# Designing a minibinder for ribosome-binding factor A

The target is ribosome-binding factor A from an Acidobacteriota bacterium.

Target sequence: MVQFRRERLGDQLRVEIADLIQQAVRDPRVGFVTVTEVRMSPDLKHARVYVSILGDEEQTAESFAALQGSRGFLKSQIGHRLKLRYVPQLRFVLDETLDKSARIESLLKETYGEK

Starting binder: QSSKRLKRIIKLQIKDLFLLYYRLLEDGVDKSEAIRIVADYFEELLRFVFGGRMSDEQIEKLIKEFVKTLKENNKDGIEEFAEEFLKLILKILQ

The two are predicted to dock like this:
Amino acid sequence: MVQFRRERLGDQLRVEIADLIQQAVRDPRVGFVTVTEVRMSPDLKHARVYVSILGDEEQTAESFAALQGSRGFLKSQIGHRLKLRYVPQLRFVLDETLDKSARIESLLKETYGEK
Amino acid sequence: QSSKRLKRIIKLQIKDLFLLYYRLLEDGVDKSEAIRIVADYFEELLRFVFGGRMSDEQIEKLIKEFVKTLKENNKDGIEEFAEEFLKLILKILQ
């Protein structure tokens, strides 16, 4: 029961945070960012926000740092939008799924296996 | 499960590029510049994820289709377009 509430809140937060990053974060150092997943702590007080950032290492680091600086603003906006009793603390984590060539190979094997 | 997550993330990135295009237009960026910006990101995405598995000609073909989709469509079809482009990418890689 709490497990399903965690997943639903995580899914909802993913959508809202993605929208806020695009519409309301005004730091020009924040480049192209995609929110890939939000995982909630069991007590719903912390949210790990996974992000994929396009760019070289310097651009990625700069965007990530700027995004980290926006946490307070994002938390405040989430509280207003969702009217949450407890607004979770946000922790950004780089999503490296696209960096891993083994996962690309698995995808290609699945595709070719159908042919 | 990693293949499902990979597909989902690629689709989300394509969807966000379409959304970025419309946001740039709303912010007053002229259409040709908005297209250039999102097409450059789309090329970067293709090279980052599929570099070494996709020829320059294949990348060029996908960019042309992406630009055509931006020019000919509106915001309402973004989810469908992202799904279609994921399928097209996988088809080209076979």
């Amino acid at each position: 029961m709490v497990q399903f509430r965690r997943e639903r809140l995580g899914d909802q937060l993913r959508v809202e945070i993605a929208d806020l990053i695009q519409q309301a974060v005004r730091d020009p150092r924040v480049g192209f960012v995609t929110v890939t997943e939000v995982r909630m702590s069991p007590d719903l007080k912390h949210a790990r926000v996974y992000v994929s950032i396009l760019g070289d290492e310097e651009q990625t680091a700069e965007s990530f740092a700027a995004l980290q600086g926006s946490r307070g603003f994002l938390k405040s906006q989430i509280g207003h939008r969702l009217k949450l009793r407890y607004v979770p603390q946000l922790r950004f984590v780089l999503d490296e799924t696209l960096d891993k060539s083994a996962r690309i190979e698995s995808l290609l094997k699945e595709t070719y296996g159908e042919k | 499960q990693s293949s499902k997550r990979l597909k989902r993330i690629i689709k989300l990135q394509i969807k966000d590029l379409f959304l970025l295009y419309y946001r740039l237009l709303e912010d007053g960026v002229d259409k040709s510049e908005a297209i250039r910006i999102v097409a450059d990101y789309f090329e970067e995405l293709l090279r980052f994820v599929f570099g070494g598995r996709m020829s320059d000609e294949q990348i060029e073909k996908l960019i042309k289709e992406f630009v055509k989709t931006l020019k000919e469509n509106n915001k309402d079809g973004i989810e469908e377009f992202a799904e279609e482009f994921l399928k097209l990418i996988l088809k080209i890689l076979q």

Every structure and outcome here comes from comparing computer predictions, not from measurement.

## Helices 1 and 2 along the target's strands and nearby helix

Q: Binder Arg23, in helix 1, rests against target Gln22 and Gln23. After R23V, is the binder predicted to attach better than the starting design?

A: Yes, it is predicted to attach better. Val23 keeps the contact with target Gln23, and binder Arg53 now packs against target Glu105. The arginine made no salt bridge here, so a compact, less flexible side chain may be enough. This variant becomes the parent sequence, the best design so far and the basis for further replacements.

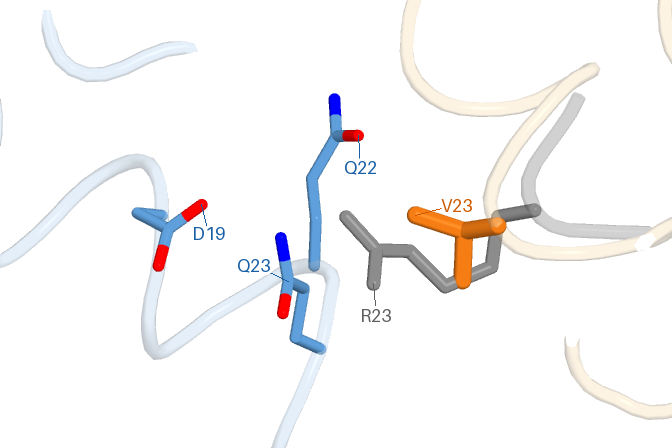
R23V beside target Asp19, Gln22 and Gln23, with the old side chain gray, the new one orange and the target's residues blue. Each close-up shows one of several predicted models, with close polar atoms joined by dashes; some don't hold up in repeat predictions, and the text doesn't count them.

Q: Binder Leu12, in helix 1, touches Thr36 on a target strand. Is the L12M variant expected to bind more tightly than the parent sequence?

A: No, predicted binding is far weaker, and the binder finds no reliable placement. Methionine is also hydrophobic, but it is longer and unbranched, so leucine's shape may matter here.

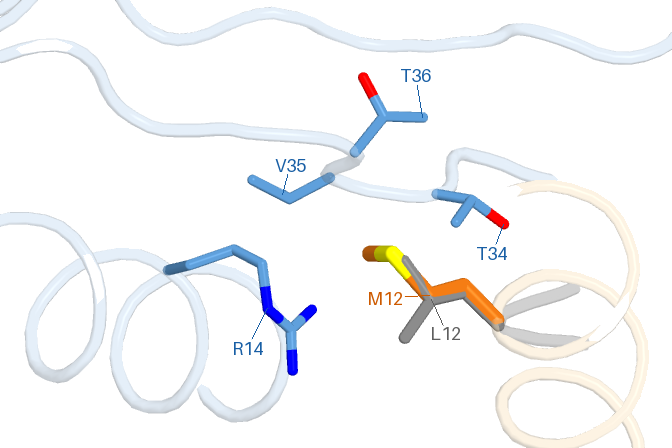
L12M laid onto the parent's pose, near target Arg14, Thr34, Val35 and Thr36.

Q: Binder Asp16, in helix 1, lies against target Phe32, hydrogen-bonds to Thr34 and has a backbone hydrogen bond with target Gln22. What happens to predicted binding in the D16E variant?

A: It likely goes down. Glu16 touches the same residues but loses the hydrogen bond to target Thr34. The charge is unchanged, which suggests that the extra carbon carries the carboxylate past its partner.

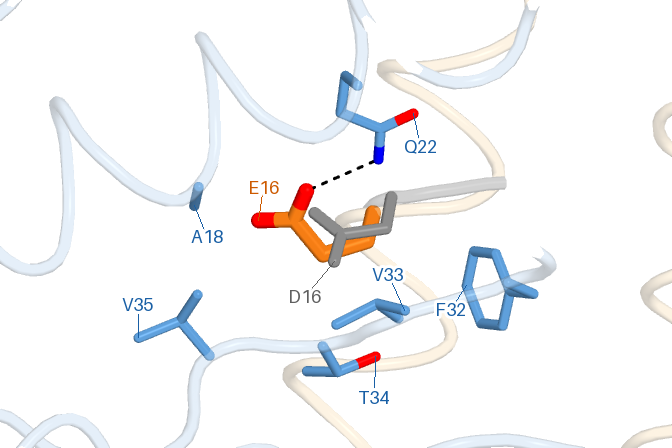
D16E among target Gln22, Phe32, Val33, Thr34 and Val35.

Q: Binder Glu44, in helix 2, leans on Leu54 in a target loop. Where does the E44D variant land relative to the parent sequence?

A: Below it in predicted binding. Asp44 keeps no consistent contact with the target, probably because it is too short to reach the loop.

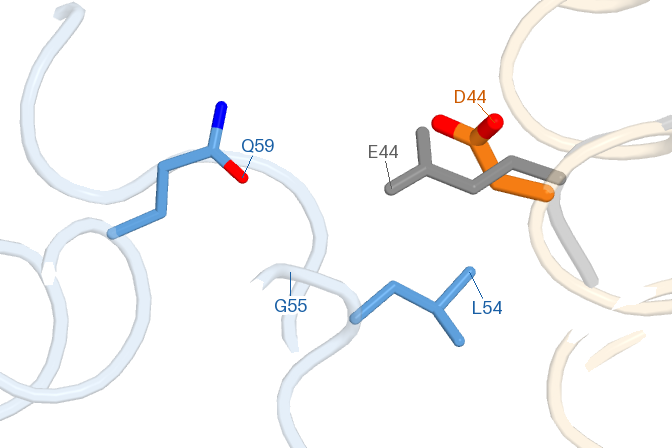
E44D near target Leu54, Gly55 and Gln59.

Q: Binder Leu20, in helix 1, has a backbone hydrogen bond with target Gln22 and, in the starting design, touches target Phe32. Does L20I improve the modelled attachment?

A: No, the binder is predicted to attach far less well, with no dependable pose. Isoleucine branches right beside the backbone, which may disturb the helix or its fit against the target.

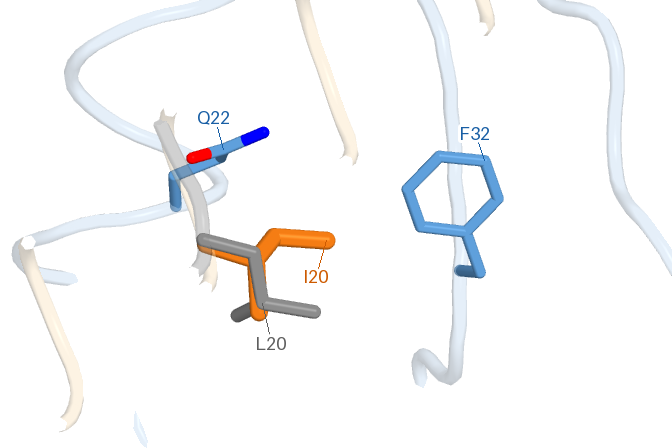
L20I laid onto the parent's pose, beside target Gln22 and Phe32.

Q: Binder Gln13, in helix 1, packs against target Thr34 and hydrogen-bonds to target Ser52. Should the Q13N variant bind more tightly than the parent sequence?

A: No, computed binding is much weaker, and the model cannot place the binder with confidence. Asparagine keeps the amide but is one carbon shorter, so reach appears important.

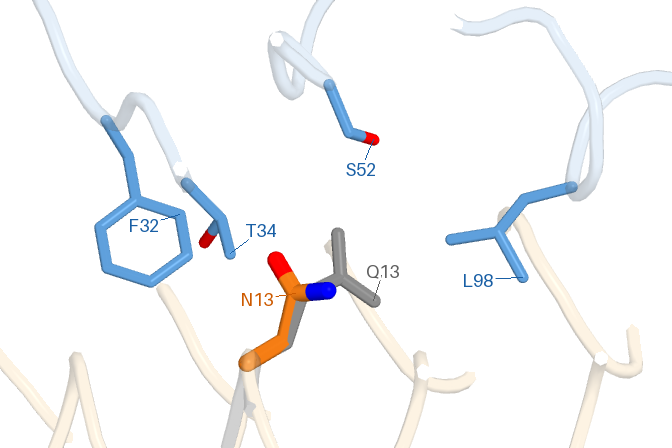
Q13N laid onto the parent's pose, facing target Phe32, Thr34, Ser52 and Leu98.

Q: Binder Leu19, in helix 1, sits against target Gln22. What happens to predicted binding with L19R?

A: It likely goes up. Arg19 only grazes target Gln22. Elsewhere, binder Glu44 gains a hydrogen bond to the backbone of target Gly55, and binder Lys15 is no longer close to the like-charged target Arg14. The benefit may therefore come from a small shift across the interface. L19R joins the parent sequence.

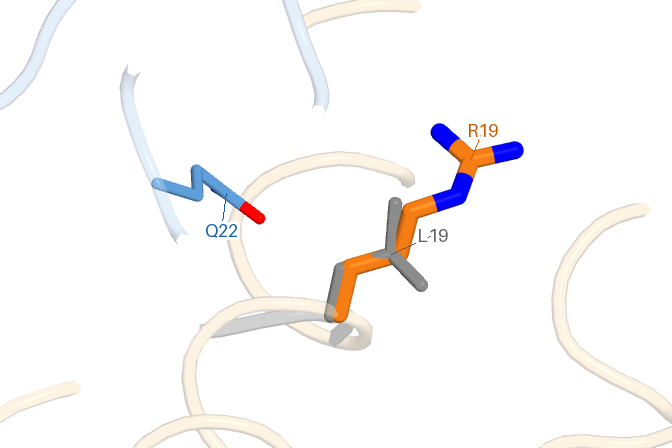
L19R beside target Gln22.

Q: Binder Gln13 still contacts target Thr34 and Ser52. Where does the Q13M variant land relative to the parent sequence?

A: Above it in predicted binding. Met13 gives up the hydrogen bond but packs against target Phe32, Thr34, Leu54 and Leu98, while binder Asp16 adds packing on Thr34. Taken with Q13N, this suggests a largely hydrophobic site that rewards a long side chain more than an amide. Q13M is kept.

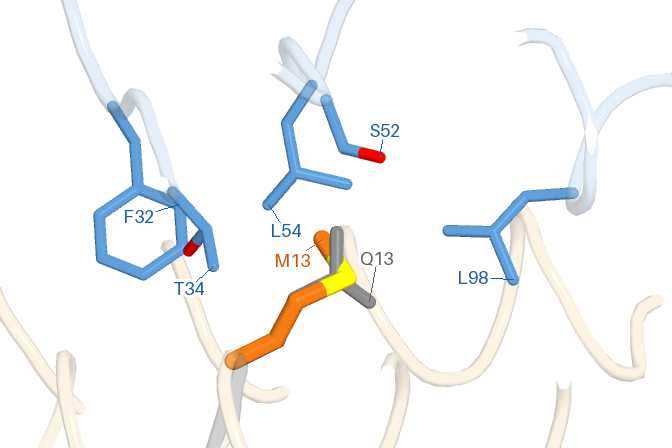
Q13M among target Phe32, Thr34, Ser52, Leu54 and Leu98.

## The side facing the target's C-terminal helix

Q: Binder Ser3, at the start of helix 1, hydrogen-bonds to target Glu110. After S3K, is the binder expected to attach better?

A: No, it is expected to attach much less well, and its placement becomes uncertain. Although lysine could in principle pair with glutamate, serine's small size and short hydrogen bond seem to suit this spot better.

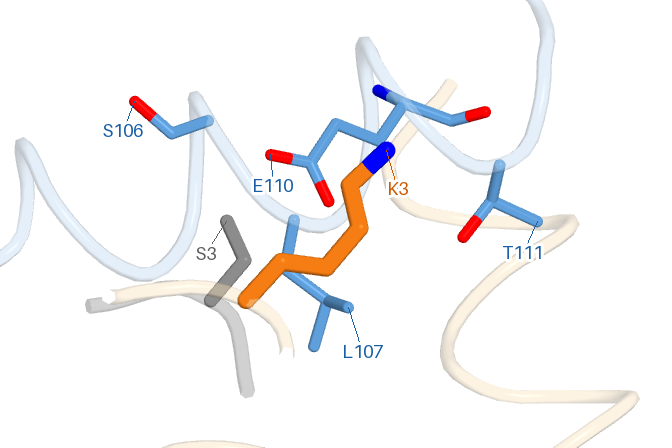
S3K laid onto the parent's pose, near target Ser106, Leu107, Glu110 and Thr111.

Q: Binder Leu6, in helix 1, nestles among target Thr97, Leu98, Arg103, Ile104 and Leu107. Is the L6F variant predicted to bind more tightly than the parent sequence?

A: No, predicted binding is essentially unchanged. Phe6 touches target Leu98 and Ser101, and binder Ile10 gains contact with Leu98. Binder Phe48 and Leu93 lose their contacts with target Leu54 and Leu108, respectively. The ring seems to rearrange the packing without improving it, and the parent sequence stays.

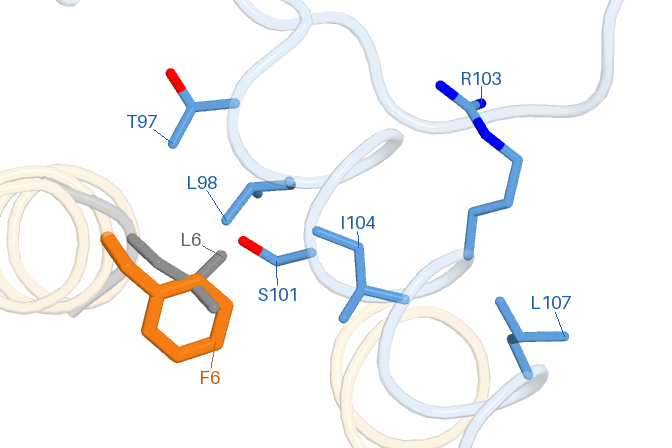
L6F among target Thr97, Leu98, Ser101, Arg103, Ile104 and Leu107.

Q: Binder Ser3 hydrogen-bonds to target Glu110, and binder Leu17 touches target Phe32. Binder Arg53, in a loop, packs on target Ile104 and Leu108 and forms a salt bridge with Glu105. What happens to predicted binding in the S3Q+L17I+R53Y variant?

A: It likely drops sharply. All three new side chains still touch the target, but Gln3 loses the hydrogen bond and Tyr53 the salt bridge. The loss at position 3 echoes S3K, though no single replacement can be blamed.

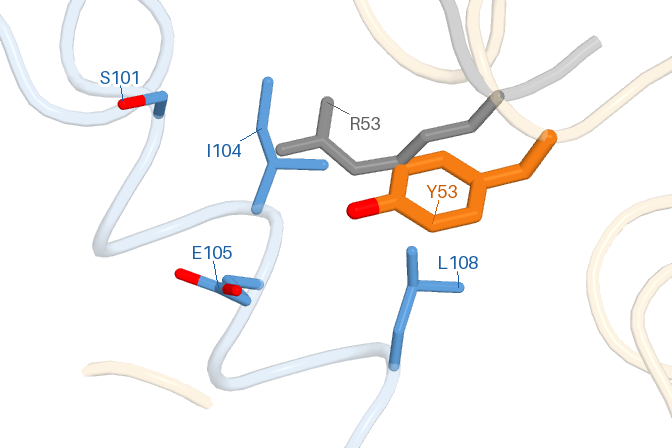
R53Y near target Ser101, Ile104, Glu105 and Leu108.

Q: Binder Leu6 sits between target Leu98 and Leu107, both of which binder Ile10 only brushes. Binder Phe48, in helix 2, packs on target Leu54 and Leu98. Where does the L6F+I10L+F48Q variant land relative to the parent sequence?

A: Above it in predicted binding. Phe6 now contacts target Thr97, Leu98, Ile104 and Leu107, while Leu10 remains marginal. Gln48 lies against target Leu54 and Gly55 and hydrogen-bonds to the Gly55 backbone. Binder Met13, Tyr41 and Phe50 gain contacts with target Ser52, Leu54 and Ile104, respectively.

Since L6F alone made little difference, the gain probably depends on one or both of its companions. The new hydrogen bond is a plausible but untested contributor. All three replacements are carried forward.

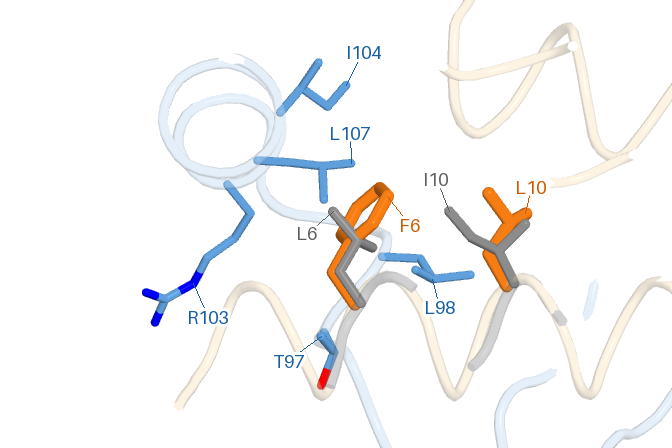
L6F and I10L near target Thr97, Leu98, Arg103, Ile104 and Leu107.

## Helix 2 and the edges of the interface

Q: Binder Tyr41, in helix 2, rests on target Phe32 and Leu54. Does Y41H make the modelled binder attach better?

A: No, it is predicted to attach about as before. The smaller His41 hardly reaches either residue, which suggests that these contacts contribute little. The replacement is not kept.

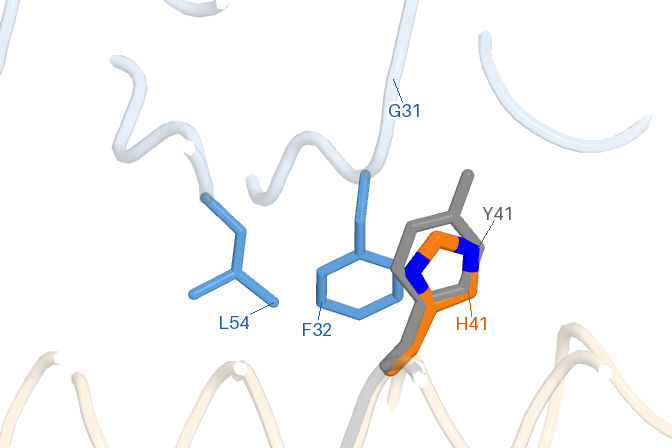
Y41H near target Gly31, Phe32 and Leu54.

Q: Binder Phe6 packs among target Thr97, Leu98, Ile104 and Leu107. Binder Glu44 touches target Leu54, and binder Phe50 touches target Ile104. Is the F6D+E44D+F50A variant expected to bind more tightly than the parent sequence?

A: No, predicted binding is weaker. Asp6 retains only target Thr97, Asp44 scarcely meets Leu54, and Ala50 has no lasting contact. Binder Gln48 gains a hydrogen bond to target Asp99, but binder Ser3 loses its bond to target Glu110, and other helix 1 packing falls away. Lost hydrophobic contact is a reasonable explanation, although E44D was unfavorable alone and the effects cannot be separated.

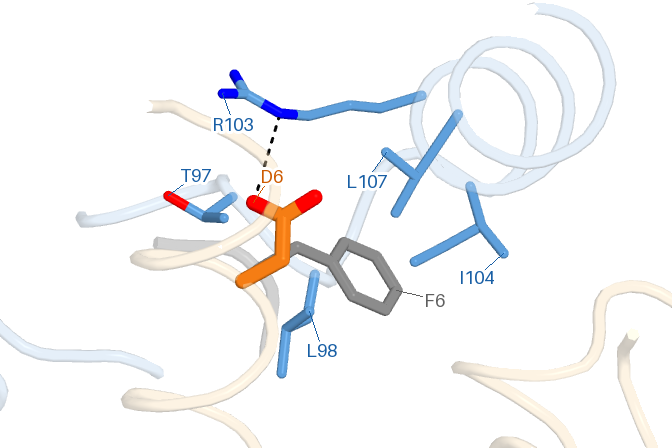
F6D among target Thr97, Leu98, Arg103, Ile104 and Leu107.

Q: Binder Val23 touches target Gln22 and Gln23, and binder Tyr41 touches target Phe32 and Leu54. Binder Arg53 packs on target Ile104 and pairs with Glu105. What happens to predicted binding with V23I+Y41L+R53E?

A: It likely stays put. All three positions keep their packing. The salt bridge to target Glu105 disappears, as does one between binder Asp27 and target Arg26, while binder Lys7 gains a hydrogen bond to target Thr111. Those bridges may be dispensable, or gains may offset their loss. The parent sequence is retained.

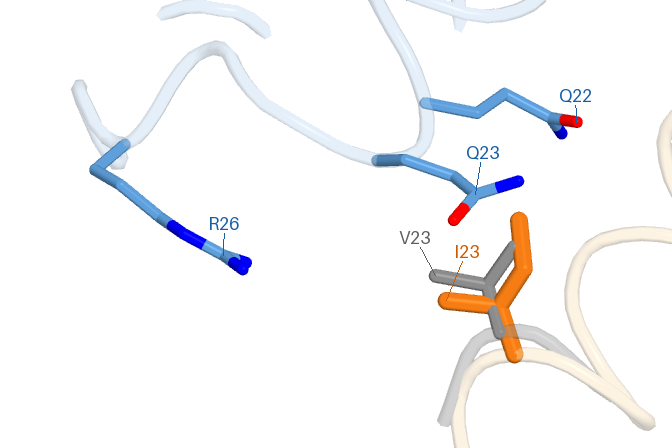
V23I beside target Gln22, Gln23 and Arg26.

Q: Gln94, the binder's C-terminal residue, lies against target Tyr112. Where does the Q94L variant land relative to the parent sequence?

A: On par in predicted binding, so it is not adopted. Leu94 also touches target Tyr112, and binder Arg5 adds packing on target Thr97. A chain end is often mobile and exposed, which may explain why extra hydrophobicity brings little.

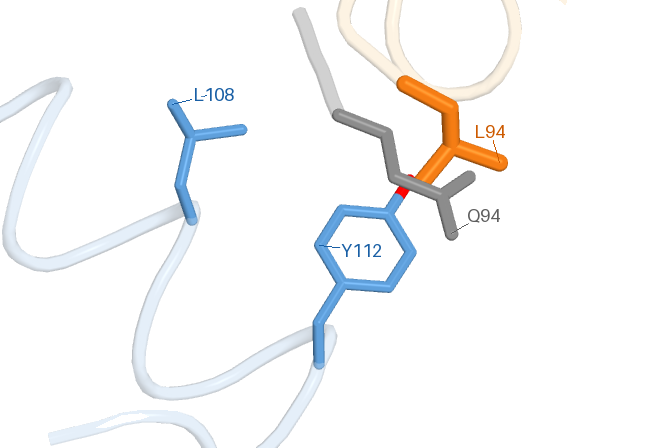
Q94L near target Leu108 and Tyr112.

Q: Binder Leu45, in helix 2, packs against target Leu54. After L45Y, is the binder predicted to attach better?

A: No, predicted attachment is about as before. Tyr45 reaches target Phe32, Leu54 and Leu98 and hydrogen-bonds to Ser52. However, binder Met13 loses target Thr34 and Ser52, and binder Gln48 loses target Leu54. Tyrosine appears to take space its neighbors already used, and it is not kept.

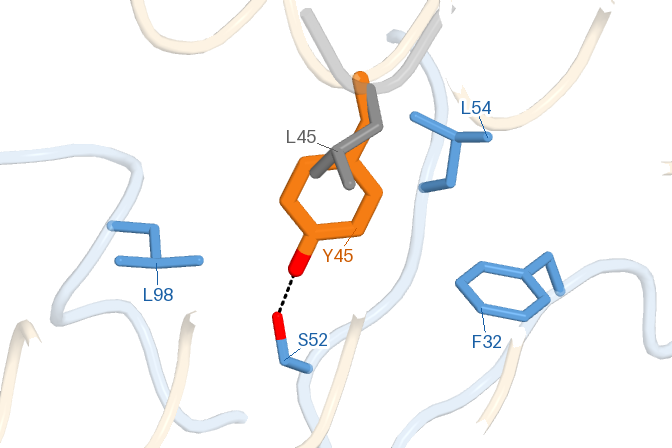
L45Y among target Phe32, Ser52, Leu54 and Leu98.

## The whole interface

The best design overall carries L6F+I10L+Q13M+L19R+R23V+F48Q. It is predicted to bind far better than the starting design, with a confidently modelled interface.

Final binder: QSSKRFKRILKLMIKDLFRLYYVLLEDGVDKSEAIRIVADYFEELLRQVFGGRMSDEQIEKLIKEFVKTLKENNKDGIEEFAEEFLKLILKILQ

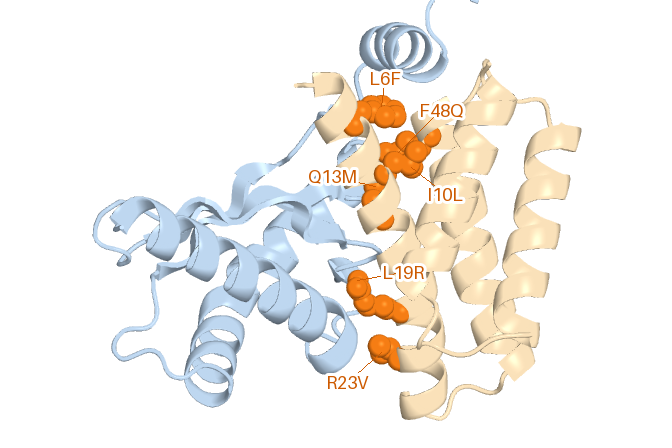
The final complex, with the target pale blue, the binder pale orange and the side chains that differ from the start as orange spheres.

The predictions favor a binder that lays helix 1 across the target's surface at Phe32, Thr34 and Thr36 and against its hydrophobic Leu98, Ile104 and Leu107. On the binder, they favor a long nonpolar side chain at 13, leucine at 12 and 20, and leucine or phenylalanine at 6. The preferred polar contacts depend on length: binder Ser3 for target Glu110, binder Asp16 for target Thr34, and binder Glu44 to reach target Leu54.

Binder Gln48, which bonds to the target's Gly55 backbone, is favored in company with Phe6 and Leu10. Near target Gln22 and Gln23, the predictions prefer arginine at binder position 19 and a compact hydrophobic residue at 23. Binder positions 41, 45 and 94 tolerate the replacements tried.

The predictions argue against enlarging binder position 3, shortening 13 or 44, lengthening 16 or reshaping the leucines at 12 and 20. With less certainty, they also disfavor stripping hydrophobic bulk from 6 and 50. Even a chemically conservative replacement can carry a large predicted cost against this target.